Biochemist: What surface does the binder cover on this target, a nuclear transport factor 2 family protein from Micrococcales?

Structural biologist: A patch of helices, strands and loops, where hydrophobic side chains and glycines lie beside an acidic edge. All structures and shifts in binding here come from computation, not measurement.

Biochemist: The target sequence is MTDTHTPRGLAETYFLCWRRRDFTDLAPHLADEVAFDGPLASVRGREDCLEGLVGLARATTHLEVERRLVDENDVMTWFSLGVGGSEPTPVVNWCHVEDGRIRAIRVAFDPRGILAAG

The starting 92-residue minibinder is DSLIEEAYRALFRKLEKYIKKAKDERERRFYERFYEYILFIYRNRADEGEGRKFYRYLRKENENLSSNTEVDILLWLFFSLLLAIRRERRRQ

Computed backbone of the complex, before any changes:
């Protein structure tokens, strides 16, 4: 089972919740003032972050984790993401953990495929 | 070309497609209203807060329609666009 007491376990919970389209298990492990930054959006606060994650999960058509690397409180997940009719695209997710909670999330990818799909 | 402009273009293109493919008048009016809200935000440079009111309204209206994956995608793109607008405003 995923160990939410470790940075790796928190990142694993994040992606399991995404796959399940249910973030109930992740919600208490996001810092109150969690910061999400990506090419399409910047979000501050647990509530807006969860709303964005739920919406993305509902729109996700492909989610395949390929690599995960951990350095102390930083977890990098390399994965393939498809949204709507888009071709899957490589994405890197960075989770930074403080005090047993995800404090920062940054994603790097080229969003043009998602925007152009149709 | 900014990524915000690309997001607007994607939303307009998808909504135009769904308006043409709408199965009944109720569905078509939903997509037309969605389109009008995006157009209003685009033309008036509405802020994220104003746009979020439209977003919440569309989410509630969607609950009265049949479950529809295409609407979920549109709503996610809209939410993402609103957050991108907020980020761009903070830079300026």
């Amino acid at each position: 089972m995923t160990d939410t007491h470790t940075p790796r376990g928190l990142a694993e919970t994040y992606f399991l919740c995404w796959r399940r389209r249910d973030f109930t298990d992740l919600a208490p492990h996001l810092a109150d003032e969690v910061a999400f930054d990506g090419p399409l959006a910047s979000v501050r606060g647990r509530e807006d972050c969860l709303e964005g994650l739920v919406g993305l999960a509902r729109a996700t058509t492909h989610l395949e984790v390929e690599r995960r690397l951990v350095d102390e409180n930083d977890v990098m997940t390399w994965f393939s993401l498809g949204v709507g009719g888009s071709e899957p695209t490589p994405v890197v997710n960075w989770c930074h953990v403080e005090d047993g909670r995800i404090r920062a999330i940054r994603v790097a990818f080229d969003p043009r495929g998602i925007l152009a799909a149709g | 070309d900014s990524l915000i402009e690309e997001a607007y273009r994607a939303l307009f293109r998808k909504l135009e497609k769904y308006i043409k493919k709408a199965k009944d008048e109720r569905e078509r009016r939903f997509y037309e209203r969605f389109y009008e809200y995006i157009l209003f935000i685009y033309r008036n440079r509405a802020d994220e807060g104003e746009g979020r009111k439209f977003y919440r309204y569309l989410r509630k209206e969607n609950e009265n329609l049949s479950s529809n994956t295409e609407v979920d995608i549109l709503l996610w793109l809209f939410f993402s666009l609103l957050l991108a607008i907020r980020r761009e405003r903070r830079r300026q």

Each round makes replacements in the parent, the best binder so far. What comes of W to F at position 76 with A to I at position 84?

Structural biologist: Predicted affinity decreases. Binder W76 lies against target L40, G55, L56, V83 and I114, while A84 grazes target L40. The variant has no reliable placement, so either a smaller ring or crowding at 84 could be responsible.

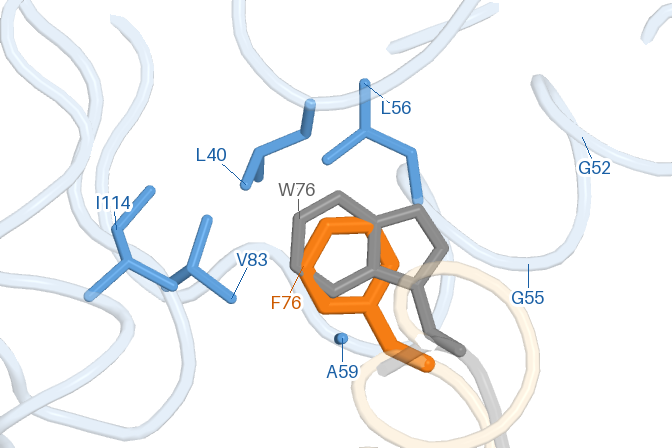
W to F at position 76 near target L40, L56 and I114, with the old side chain gray, the new orange and target residues blue. Here and below, any dashes link polar atoms that lie close in one sampled model; the discussion ignores those that don't recur across predictions.

Biochemist: And K to E at position 17?

Structural biologist: The predicted effect is negative. The lysine brushes target G118, and with glutamate no dependable complex emerges. G118 ends the target chain, so its carboxylate may repel an acid.

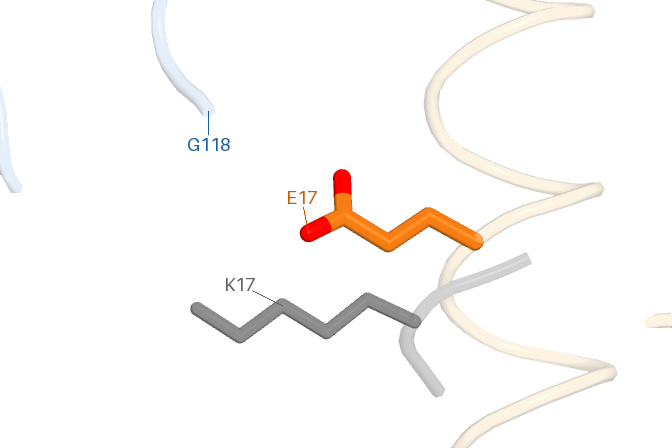
K to E at position 17, beside target G118.

Biochemist: What about R to K at both positions 59 and 86?

Structural biologist: Predicted affinity increases, making this the parent. Both lysines keep their salt bridges, 59 to target E51 and 86 to target D48, though 86 loses its hydrogen bond to the target S42 backbone. Binder D72 gains a salt bridge to target R58, and F79 settles against target D48. Neither replacement can be credited alone.

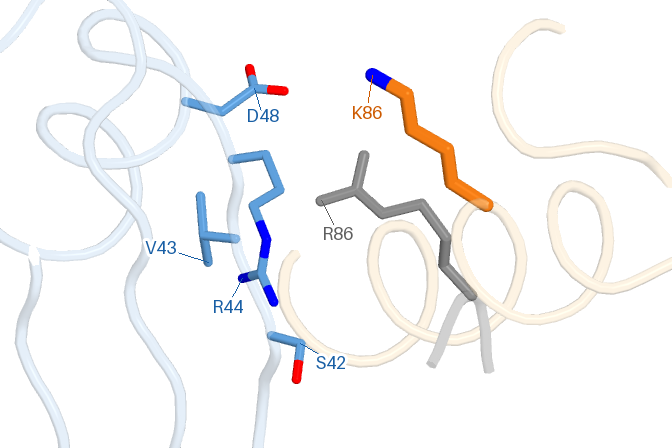
R to K at position 86, near target S42 and D48.

Biochemist: How does S to M at position 80 fare?

Structural biologist: Its predicted effect is positive, and it is carried forward. Serine skims target L40 and A41; methionine also reaches target G52, still lightly. The benefit may be indirect, since the binder's first helix gains packing on target P39, L40 and P111 while losing some around target G118.

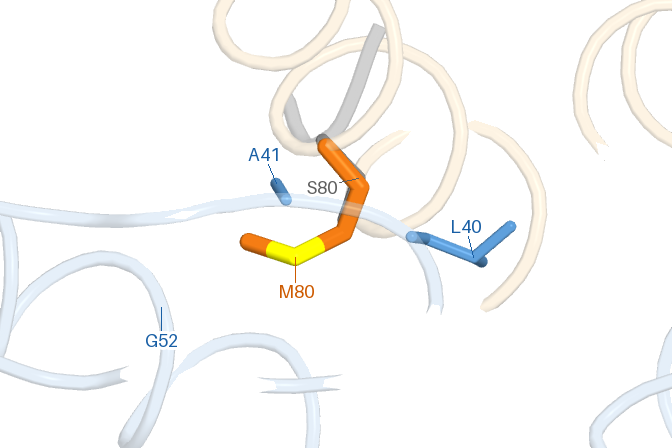
S to M at position 80, near target L40, A41 and G52.

Biochemist: Suppose we take K to L at position 59 and M to R at position 80?

Structural biologist: Predicted affinity decreases sharply, with no trustworthy binding arrangement. Leucine cannot keep the salt bridge to target E51, and arginine brings charge to a nonpolar spot by target L40. Either could hurt.

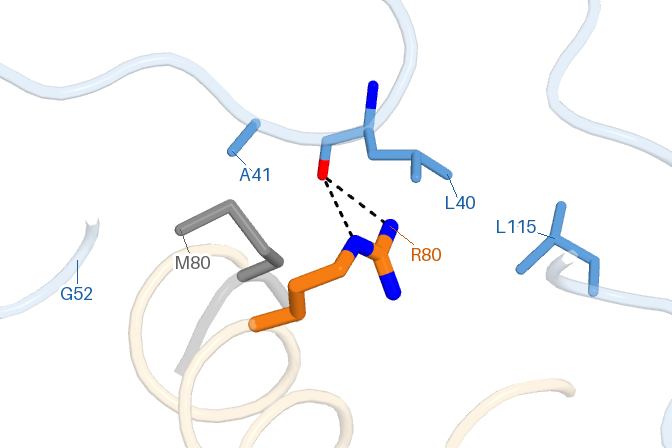
M to R at position 80, near target L40, A41 and G52.

Biochemist: What does R to W at position 87 do?

Structural biologist: The predicted effect is negative. Arginine lightly follows the target from G38 to S42, whereas tryptophan rests on target S42 and R44. Binder L3 and I4 lose their packing, suggesting that the bulky ring shifts the binder.

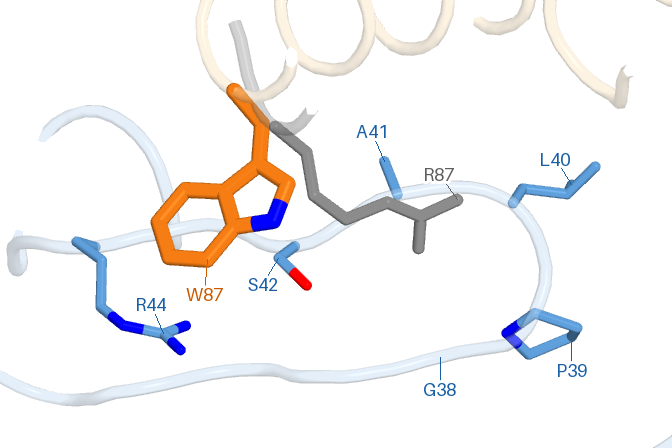
R to W at position 87, along target G38 to S42 and R44.

Biochemist: And E to Y at position 6?

Structural biologist: Predicted affinity decreases. Glutamate's salt bridge to target R112 gives way to tyrosine packing on target L115. Binder L3, I4 and A7 all lose contacts, so the ring may displace the first helix.

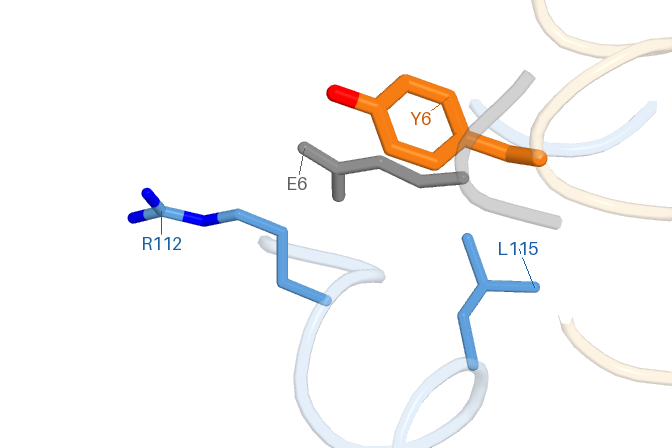
E to Y at position 6, near target R112 and L115.

Biochemist: How about K to R at position 17 with M to I at position 80?

Structural biologist: Predicted affinity is essentially unchanged, so the parent stays. Arginine keeps lysine's hydrogen bond to the target G118 backbone, and isoleucine sits more firmly than methionine on target L40. Lost packing by binder L3 and I4 may offset that.

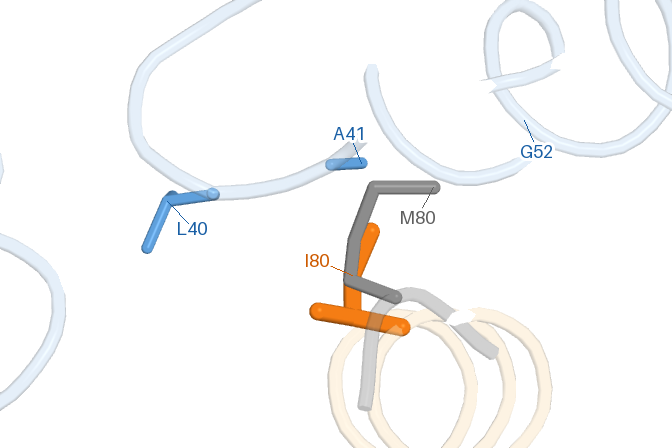
M to I at position 80, near target L40, A41 and G52.

Biochemist: What follows from L to F at position 77 plus R to V at position 87?

Structural biologist: A strongly negative predicted effect. In the parent, L77 lies on target L115 and R87 skirts target G38 to S42. The variant cannot be placed with confidence; phenylalanine may be too bulky, but the two effects are inseparable.

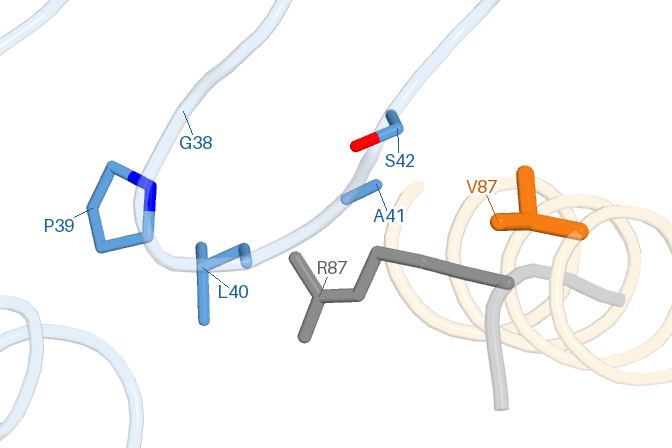
R to V at position 87, along target G38 to S42.

Biochemist: And I to F at position 73?

Structural biologist: Predicted affinity increases, giving a new parent. Isoleucine contacts target V83 and G84; phenylalanine spans target V83 and I114, plausibly filling this hydrophobic area better. Binder W76 also gains a hydrogen bond to the target G52 backbone.

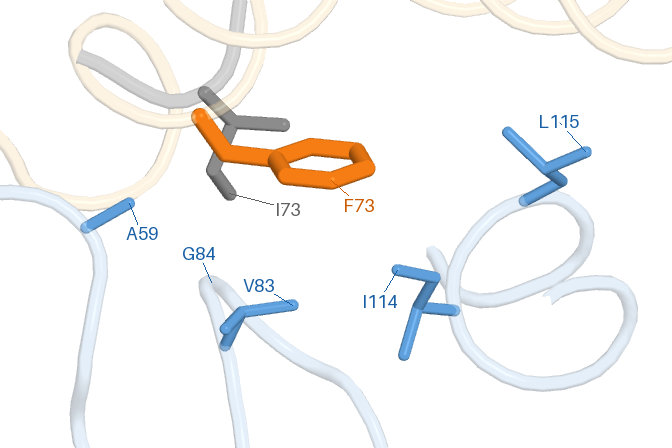
I to F at position 73, near target V83, G84 and I114.

Biochemist: What of E to R at position 6 with T to L at position 69?

Structural biologist: The predicted effect is neutral, and neither is kept. Arginine leans on target L115, which glutamate only grazes in this parent. Leucine covers target A59 and T61, as threonine does. Binder F73 gains packing while L3 loses some, perhaps an even trade.

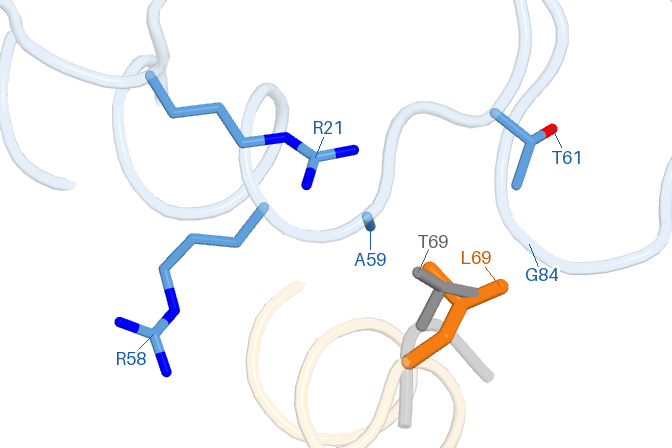
T to L at position 69, near target A59 and T61.

Biochemist: Then L to A at position 3 and F to P at position 79?

Structural biologist: Predicted affinity decreases steeply, and no credible complex remains. L3 normally touches target P39, L40 and P111, and F79 covers target D48, E51 and G52. Both replacements remove bulk, and proline probably disrupts the binder's fourth helix.

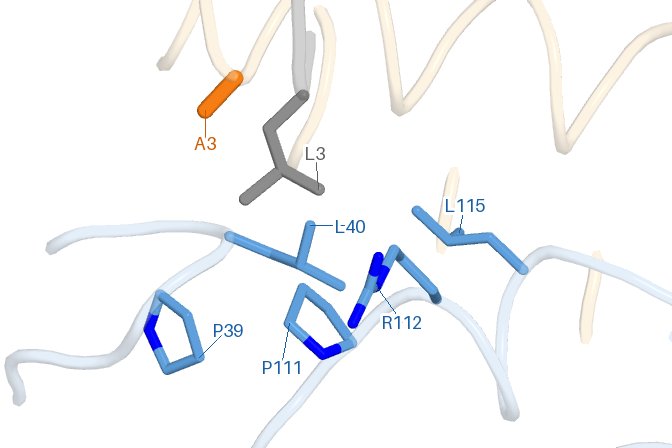
L to A at position 3, near target P39, L40 and P111.

Biochemist: Does F to L at position 73 matter?

Structural biologist: Predicted affinity holds about level, and phenylalanine stays. Leucine keeps the contact with target V83 but not I114, so apparently neither that contact nor an aromatic ring is essential here.

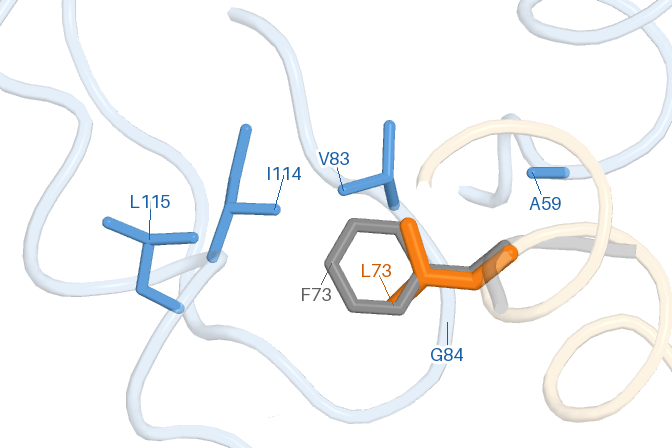
F to L at position 73, near target V83 and I114.

Biochemist: And K to Q at position 17?

Structural biologist: The predicted effect is negligible, leaving the parent in place. Lysine's hydrogen bond to target G118 disappears, and glutamine finds no lasting partner. Glutamate's earlier penalty therefore seems to reflect added negative charge more than a lost bond.

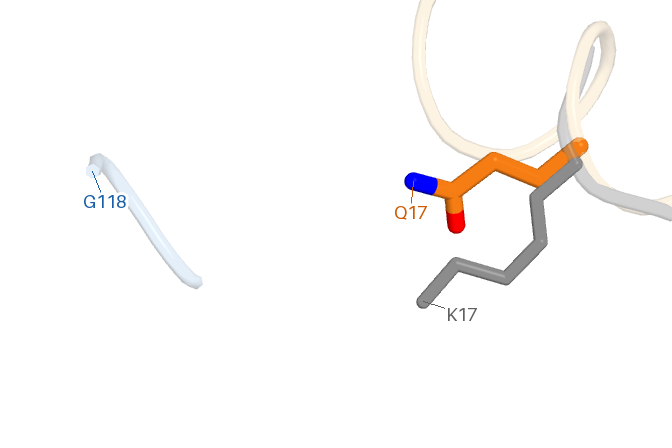
K to Q at position 17, beside target G118.

Biochemist: What happens with E to A at position 6 and L to F at position 83?

Structural biologist: The predicted effect is positive, and both enter the parent. Alanine gives up a faint contact with target R112 and still brushes target L115. Phenylalanine keeps leucine's packing on target V43 and extends to target D48. Binder R87 gains hydrogen bonds to the target backbone, while W76 loses touch with target L40 and G52. The broader ring may help, but its share is unknown.

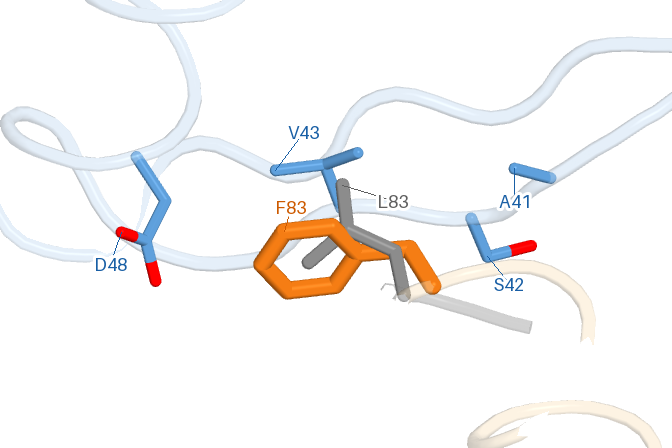
L to F at position 83, near target V43 and D48.

Biochemist: How about F to Q at position 79?

Structural biologist: Predicted affinity decreases greatly. The ring covers target D48, E51 and G52, whereas glutamine holds only E51, hydrogen bonding to its backbone. Binder Y55 loses its grip on that residue too. A flat face probably suits the surface over target G52, which has no side chain, better than a flexible amide.

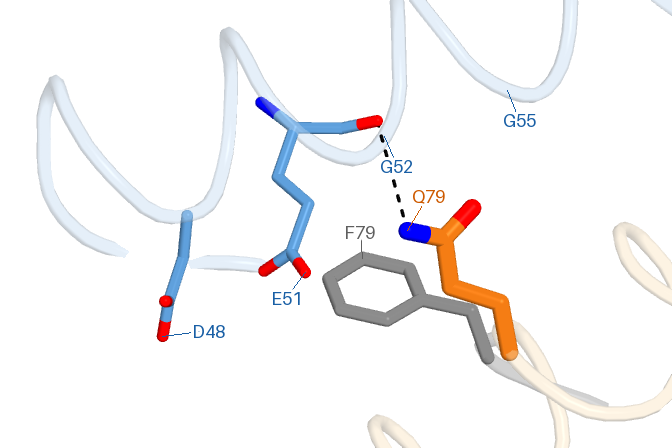
F to Q at position 79, near target D48, E51 and G52.

Biochemist: And F to Q at position 79 together with R to A at position 87?

Structural biologist: The predicted effect is negative, though less so than with glutamine alone. Q79 again holds only target E51. Alanine forfeits arginine's hydrogen bonds along target G38 to S42, merely brushing S42. The contacts do not explain the milder loss, which cautions against calling R87 essential.

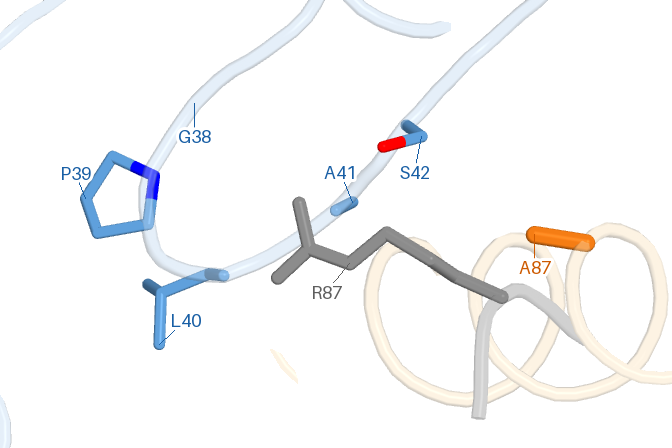
R to A at position 87, along target G38 to S42.

Biochemist: Which design comes out best overall?

Structural biologist: The parent carrying A6, K59, F73, M80, F83 and K86. Its predicted affinity is far above the start's, and its interface is modelled with confidence.

Its sequence is DSLIEAAYRALFRKLEKYIKKAKDERERRFYERFYEYILFIYRNRADEGEGRKFYRYLKKENENLSSNTEVDFLLWLFFMLLFAIKRERRRQ

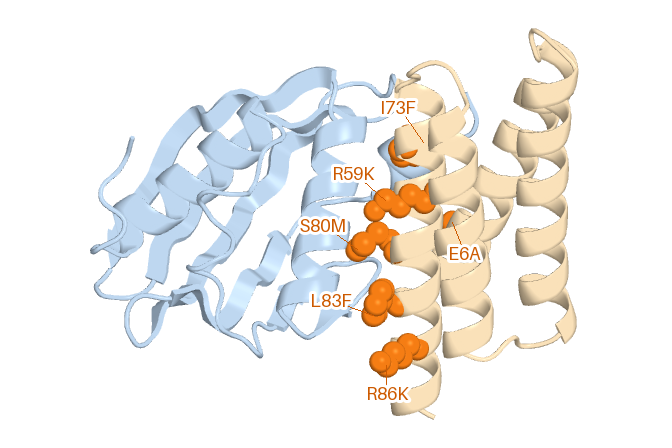
The final complex, with the target pale blue, the binder pale orange and side chains differing from the start as orange spheres.

Biochemist: So what does this target want from a binder?

Structural biologist: The predictions favor a hydrophobic face on the binder's fourth helix. F79, over target E51 and G52, has the clearest support. Alongside it are W76 on target G55, L56 and I114, L77 on target L115, phenylalanine or leucine at 73 on target V83, and methionine at 80. F83, on target V43, is favored together with a small residue at 6.

Around that face, binder R52 and K59 pair with target D48 and E51, Y55 hydrogen bonds to target E51, and R87 follows the backbone of the target's loop, though the support for these is less direct.

The predictions argue against glutamine at 79, glutamate at 17, tyrosine at 6 and tryptophan at 87. Proline at 79, arginine at 80 and phenylalanine at 76 or 77 also look risky, but each appears only alongside another replacement.